The target is a DUF1652 domain-containing protein from Pseudomonadaceae.

Target sequence: MNPPSCHDVAELLHRSYPLFDFTCDRQEDGRYLISLQSRYTSTPRTNVIGIHGNELRTDRQVRDLGMELICGLM

Starting nanobody (VHH) binder: QVQLQESGGGLVQAGDSLRLSCTTSGSIEIPFAMGWFRQAPGEEREFGASILLGGRTDYADSVKGRFTISRDNAKNTVYLQMNSLKAEDTAVYYCAAGRSGLGRDSGEYDYWGQGTQVTVSS

Backbone model:
Amino acid sequence: MNPPSCHDVAELLHRSYPLFDFTCDRQEDGRYLISLQSRYTSTPRTNVIGIHGNELRTDRQVRDLGMELICGLM
Amino acid sequence: QVQLQESGGGLVQAGDSLRLSCTTSGSIEIPFAMGWFRQAPGEEREFGASILLGGRTDYADSVKGRFTISRDNAKNTVYLQMNSLKAEDTAVYYCAAGRSGLGRDSGEYDYWGQGTQVTVSS
Repeated sequence: MNPPSCHDVAELLHRSYPLFDFTCDRQEDGRYLISLQSRYTSTPRTNVIGIHGNELRTDRQVRDLGMELICGLM
Repeated sequence: QVQLQESGGGLVQAGDSLRLSCTTSGSIEIPFAMGWFRQAPGEEREFGASILLGGRTDYADSVKGRFTISRDNAKNTVYLQMNSLKAEDTAVYYCAAGRSGLGRDSGEYDYWGQGTQVTVSS
């Protein structure tokens, strides 16, 4: 099974949460680093590591992860 | 590189409370998932509790209702509040990080602390 594409993950997150800017990078250990920042506030960018590809297999999973990440900022 | 350091262990009596802390250093990155495991002498390391970035938690049945995991993402710190301690809670407690989801298997965590001893006398 192919690992989730970082491009597709980041694109879906941007479409789903347009008030946030996301990046997605696959690390050497096969886990994902996803970073995010609000587009319209001066809050710092948050880098989140250790995300397993199993959380990123479906569009629903990616959107659910996005909400978890946003909630972690608060 | 991510480093985890536990603190707050000690010797207490049954029924007492303790609060463990685990601080992540060596990186500005925040682990998506954090957990606490414990290991009693002669036993295998066992799952205690886990918490995700957004606050979702999971607990082993043996500690549910007595232990509370929480995290402060701004301080990159996770806590384990242990209430109503019992002699069987005596163990070295390890902080773990790097697993997404609420994984109970120790093999699914990449970063580990050195451990802090908790001893509960009866």

All structures here are computed, so every effect on binding is a prediction and not a measurement.

S100P, in the binder's CDR3, is predicted to impair binding. S100 rests against target I51 and H52 and hydrogen-bonds to the H52 backbone, whereas proline only grazes target R31 and G50. Losing the serine's contacts probably outweighs gains elsewhere, which include a salt bridge from binder R56 to target E55. The starting design remains the parent.

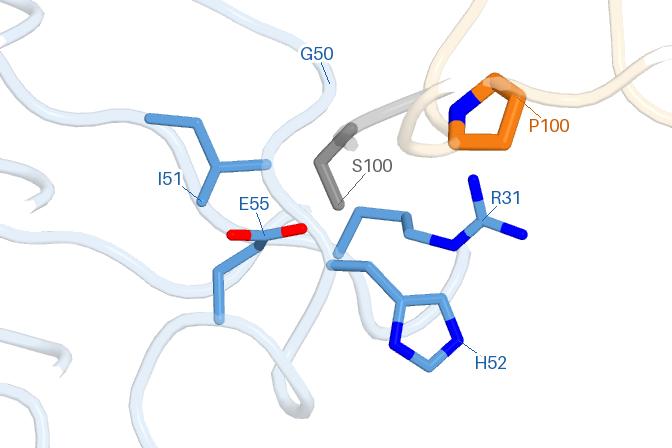
S100P beside target R31, G50, I51, H52 and E55, with the old side chain in gray, the new one in orange and target residues in blue. In every panel, a dashed line is a polar contact in that particular model; the text follows the consensus of the predictions, so the two can differ.

With R99S, also in CDR3, the modelled interface improves. Binder R99 contacts target H52 but holds its positive charge close to target R31. Serine gives up that contact and only brushes target R31 and G50, so relief of charge repulsion is the likely benefit. This design becomes the parent.

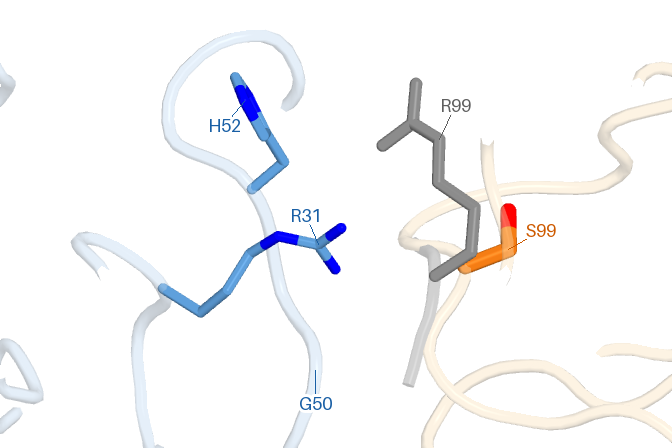
R99S with target R31, G50 and H52.

G54S, in CDR2, decreases predicted affinity. The glycine backbone hydrogen-bonds to target E68. Serine bonds to E68 through its side chain instead and lies against it, while binder L52 loses its own contact with E68. The added side chain may disturb the loop's fit around this glutamate.

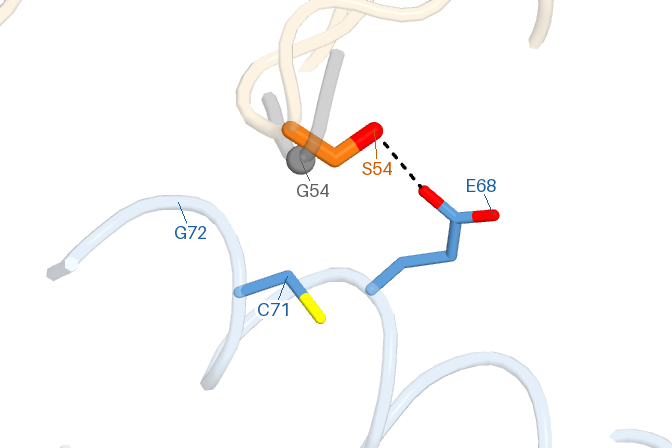
G54S with target E68, C71 and G72.

L52N, in the same loop, is predicted to impair binding greatly. Leucine lies against target E68, and asparagine replaces that contact with a hydrogen bond. The backbone bond from binder G54 to E68 disappears, although the backbone of binder E108 gains one to target R31. As with G54S, a side-chain bond to E68 seems a poor exchange for the original arrangement.

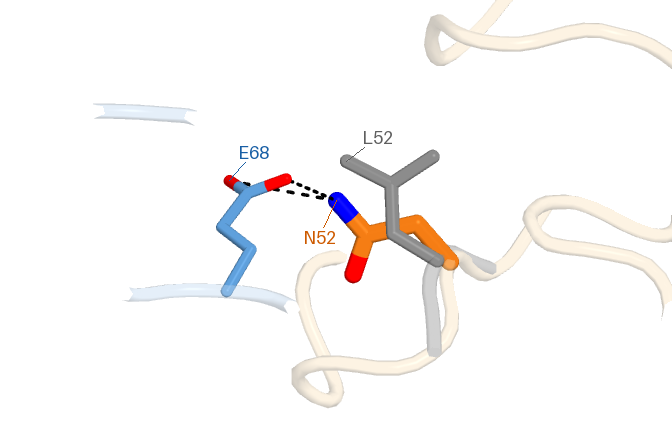
L52N with target E68.

With P31R, in CDR1, the modelled interface deteriorates sharply. Proline hardly reaches target I49. Arginine makes fuller contact with it, but neighbouring binder F32 loses contact with target V48. The rigid proline may matter mainly for holding the loop in a shape that seats F32.

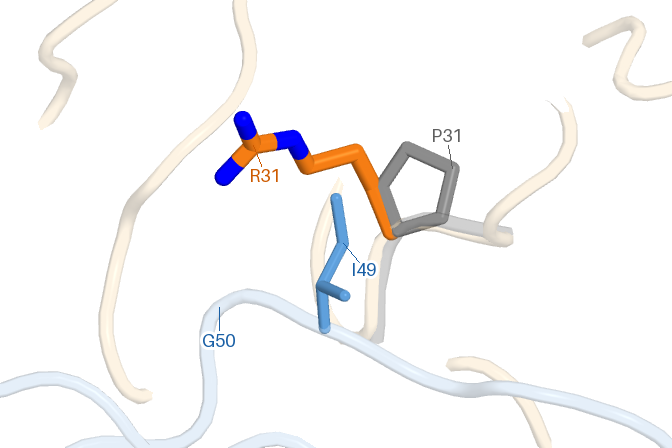
P31R with target I49 and G50.

S100R brings a large decrease in predicted affinity. In the current parent, S100 sits against target H52 and E55. Arginine keeps only the H52 contact and forms no salt bridge with E55, despite their opposite charges. Its long side chain may be hard to accommodate here.

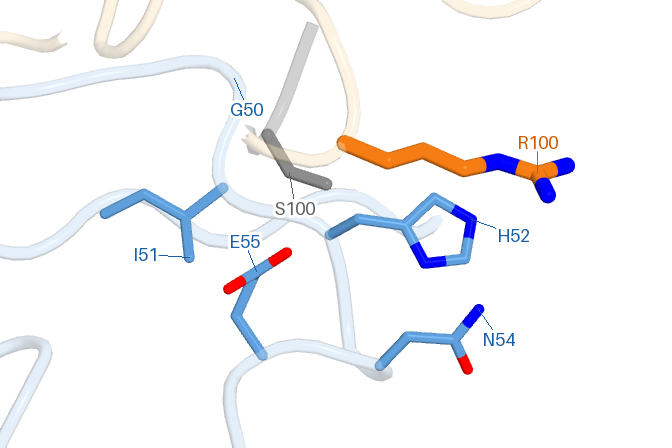
S100R with target G50, I51, H52, N54 and E55.

S100D leaves predicted affinity about the same. Aspartate also keeps the contact with target H52 and loses the one with E55, so that loss alone cannot explain the arginine result. A short polar side chain appears acceptable at this position. The parent keeps its serine.

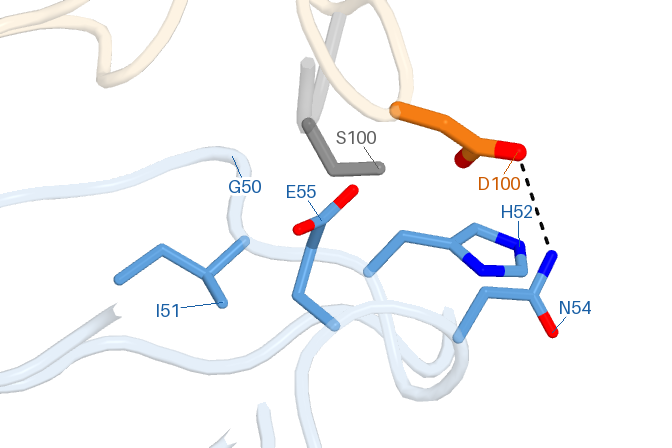
S100D with target G50, I51, H52, N54 and E55.

With L52F, predicted affinity decreases steeply. Phenylalanine only skims target E55 and E68, where leucine fits closely against E68. New contacts form between binder E29 and target N47, and from binder F32 and R56 to target E55, the latter a salt bridge, but they do not compensate. Together with L52N, this suggests that leucine's size and aliphatic shape suit the surface along E68.

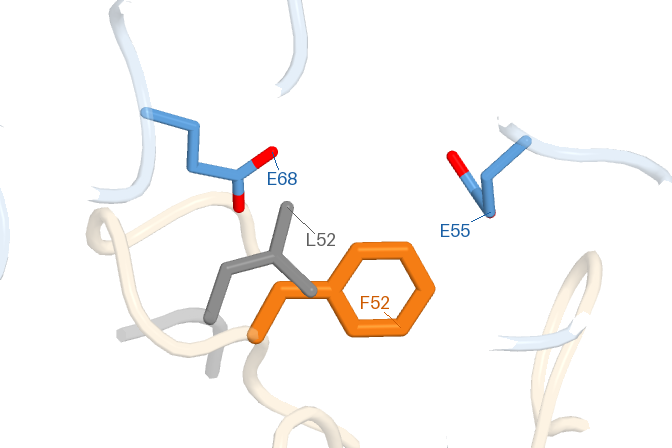
L52F with target E55 and E68.

F32W, in CDR1, is expected to impair binding severely. F32 nestles among target V48, I51, L65, E68 and L69, and its backbone hydrogen-bonds to that of target I49. Tryptophan retains all of these, so the contacts do not explain the result. One possibility is that the larger ring strains this mostly hydrophobic site.

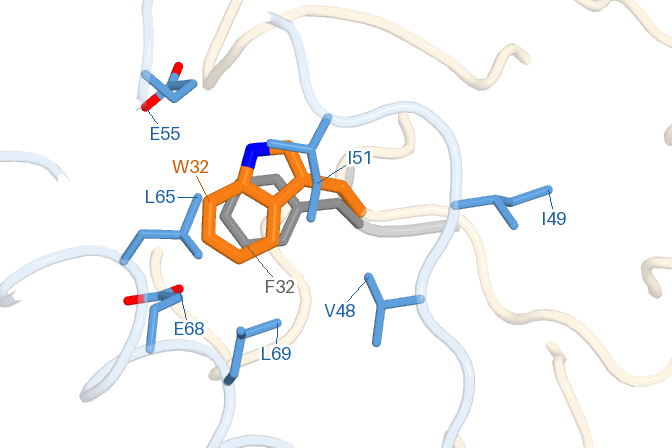
F32W with target V48, I49, I51, E55, L65, E68 and L69.

G55N, in CDR2, makes the modelled interface deteriorate markedly. Both glycine and asparagine make only marginal contact with target E68, which leaves the loss unexplained. Glycine can adopt backbone angles that are costly for other residues, and the loop may rely on that freedom.

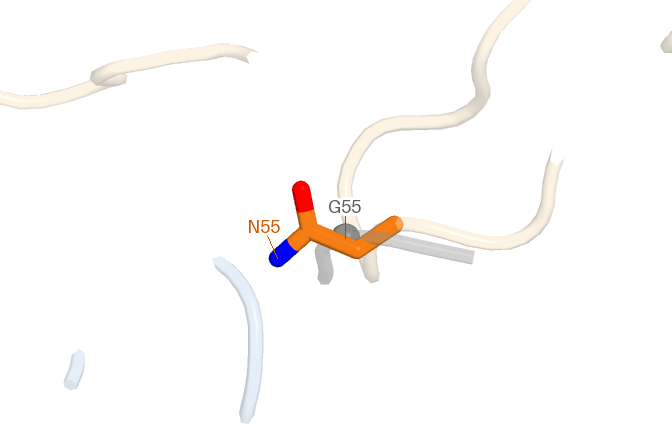
G55N, with no target residue close enough to be drawn.

S100A decreases predicted affinity. Alanine stays against target H52 and loses serine's contact with E55, just as aspartate and arginine do. Since only aspartate matches serine, the position seems to prefer a side chain that is both small and polar.

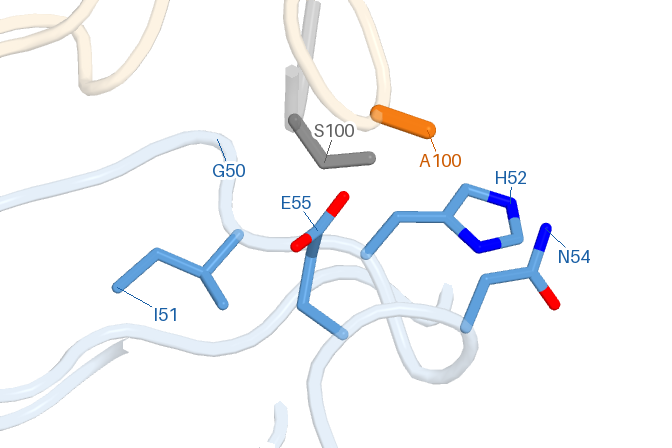
S100A with target G50, I51, H52, N54 and E55.

Y111K, in CDR3, increases predicted affinity. Neither tyrosine nor lysine makes a lasting contact with the target, so no direct interaction accounts for the gain. An indirect effect on loop conformation or overall charge is possible. The change is carried forward, making the parent R99S+Y111K.

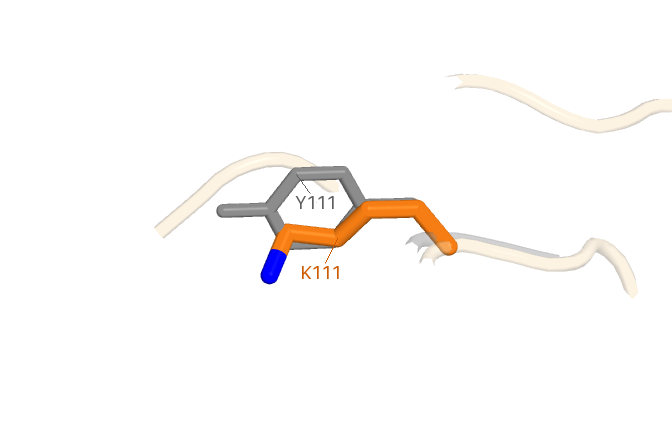
Y111K, with no target residue near enough to be shown.

With F32I, the modelled interface deteriorates greatly. Isoleucine keeps the backbone bond to target I49 and touches V48, G50 and I51, but it no longer reaches the helix residues L65, E68 and L69. Target E68 also loses its contact with binder R56 and the hydrogen bond that the binder's G55 backbone makes in this parent. Phenylalanine appears to be the size that spans the target's strand and helix, with isoleucine too short and tryptophan perhaps too bulky.

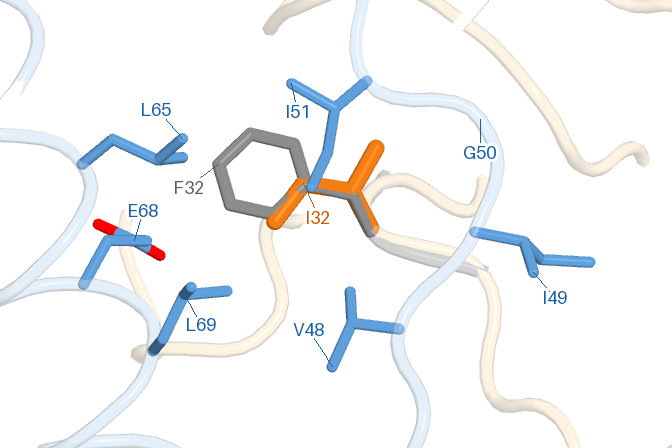
F32I with target V48, I49, G50, I51, L65, E68 and L69.

G54N is predicted to impair binding substantially. The glycine's backbone bond to target E68 is lost, and asparagine makes only glancing contact with target E55 and E68. Binder F32 gains target E55 but loses E68 and L69, and binder E29 loses target L33. A side chain here seems to shift the binder well beyond CDR2.

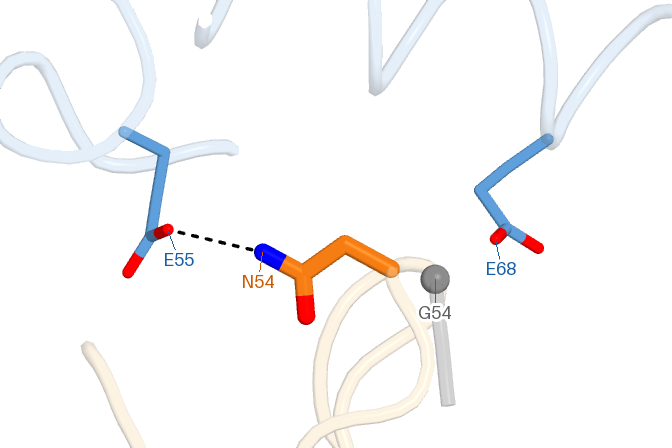
G54N with target E55 and E68, the old binder laid onto the new pose.

G54K decreases predicted affinity sharply. The parent has a backbone bond from G54 to target E68, but the lysine design cannot be placed reliably on the target, so its contacts are unknown. Any attraction to the glutamate is presumably outweighed by a lack of room.

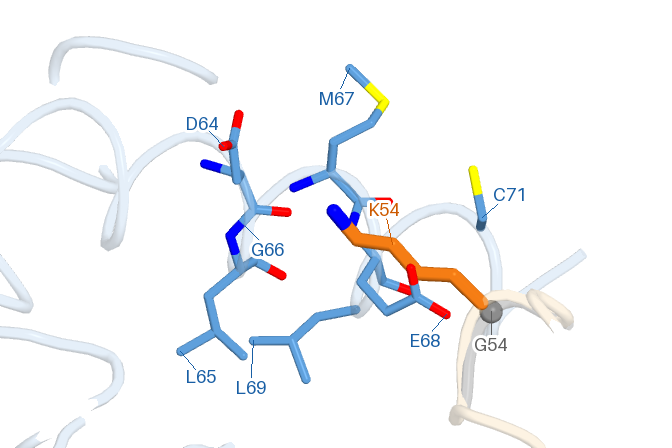
G54K laid onto the earlier design's pose, with target D64 through L69 and C71.

With G54A, the modelled interface deteriorates severely. Alanine touches target E68 but lacks glycine's backbone bond to it. E68 also loses its bond from binder G55 and its contact with binder R56, and binder F32 parts from target L69. Even a methyl group is costly, which suggests that the loop's close approach to the helix depends on glycine.

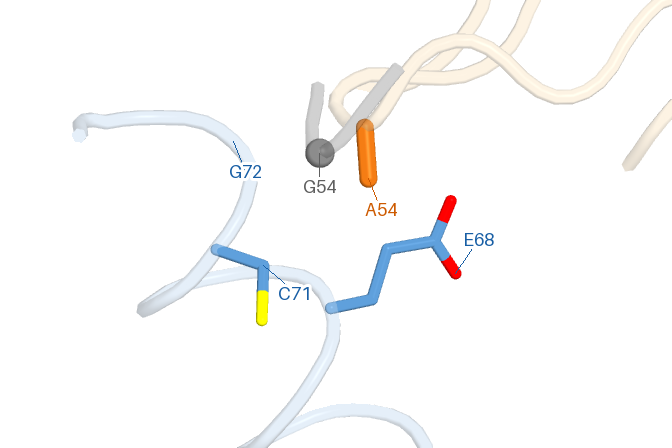
G54A with target E68, C71 and G72.

L53F, in CDR2, is predicted to improve binding greatly. Leucine contacts target V48, L69 and G72, and phenylalanine keeps these while also reaching T46. In CDR3, binder S100 gains a hydrogen bond to target N54, and the backbone of binder G101 gains one to target E55. The ring probably fills this largely nonpolar patch more completely and may help the rest of the binder settle. The change is kept.

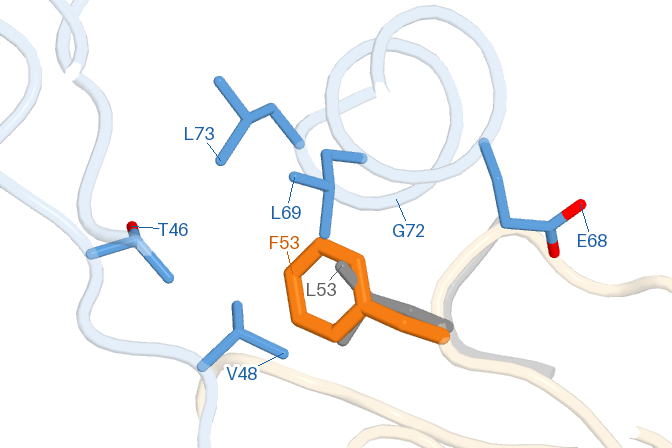
L53F with target T46, V48, E68, L69, G72 and L73.

The best design overall is L53F+R99S+Y111K. Its predicted binding is far better than that of the starting design, and its interface is modelled with confidence.

Final sequence: QVQLQESGGGLVQAGDSLRLSCTTSGSIEIPFAMGWFRQAPGEEREFGASILFGGRTDYADSVKGRFTISRDNAKNTVYLQMNSLKAEDTAVYYCAAGSSGLGRDSGEYDKWGQGTQVTVSS

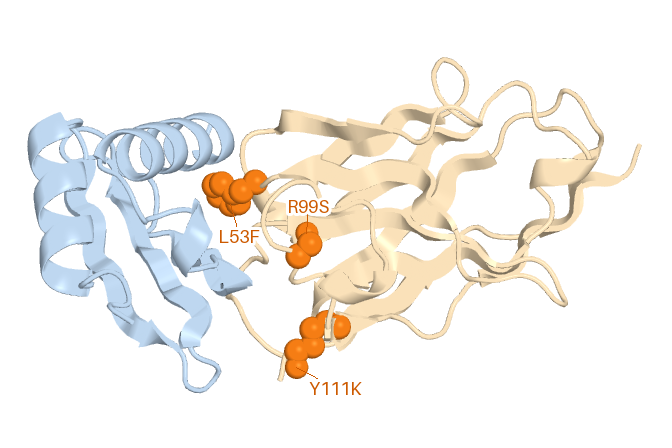
The whole final complex, with the target in pale blue, the binder in pale orange and the side chains that differ from the start as orange spheres.

Against this target, the predictions favor a binder that pairs with a strand and covers the hydrophobic surface between that strand and the neighbouring helix. The backbones of binder I30 and F32 provide the pairing, with target N47 and I49. Phenylalanine is the preferred side chain at binder position 32, where it reaches from target V48 and I51 to L65, E68 and L69, and at position 53, where it covers target T46, V48, L69 and G72. Proline is worth keeping at binder position 31, although arginine is the only alternative tried.

Around target E68, the predictions favor leucine at binder position 52 and glycines at 54 and 55, whose backbones supply the hydrogen bonds. In CDR3 they favor serine over arginine at 99, a small polar residue such as serine or aspartate at 100 beside target H52, and lysine over tyrosine at 111, for reasons the contacts do not reveal. Binder D110 forms a salt bridge with target R31 in both the starting and final designs, though no change tests its worth.

The changes to avoid, by these predictions, are adding a side chain at binder position 54 or 55, trading the backbone bonds to target E68 for side-chain ones, and replacing binder F32 or L52 with a residue of different size or polarity. Positive charge next to target R31 also appears unfavorable, as do proline, alanine and especially arginine at binder position 100.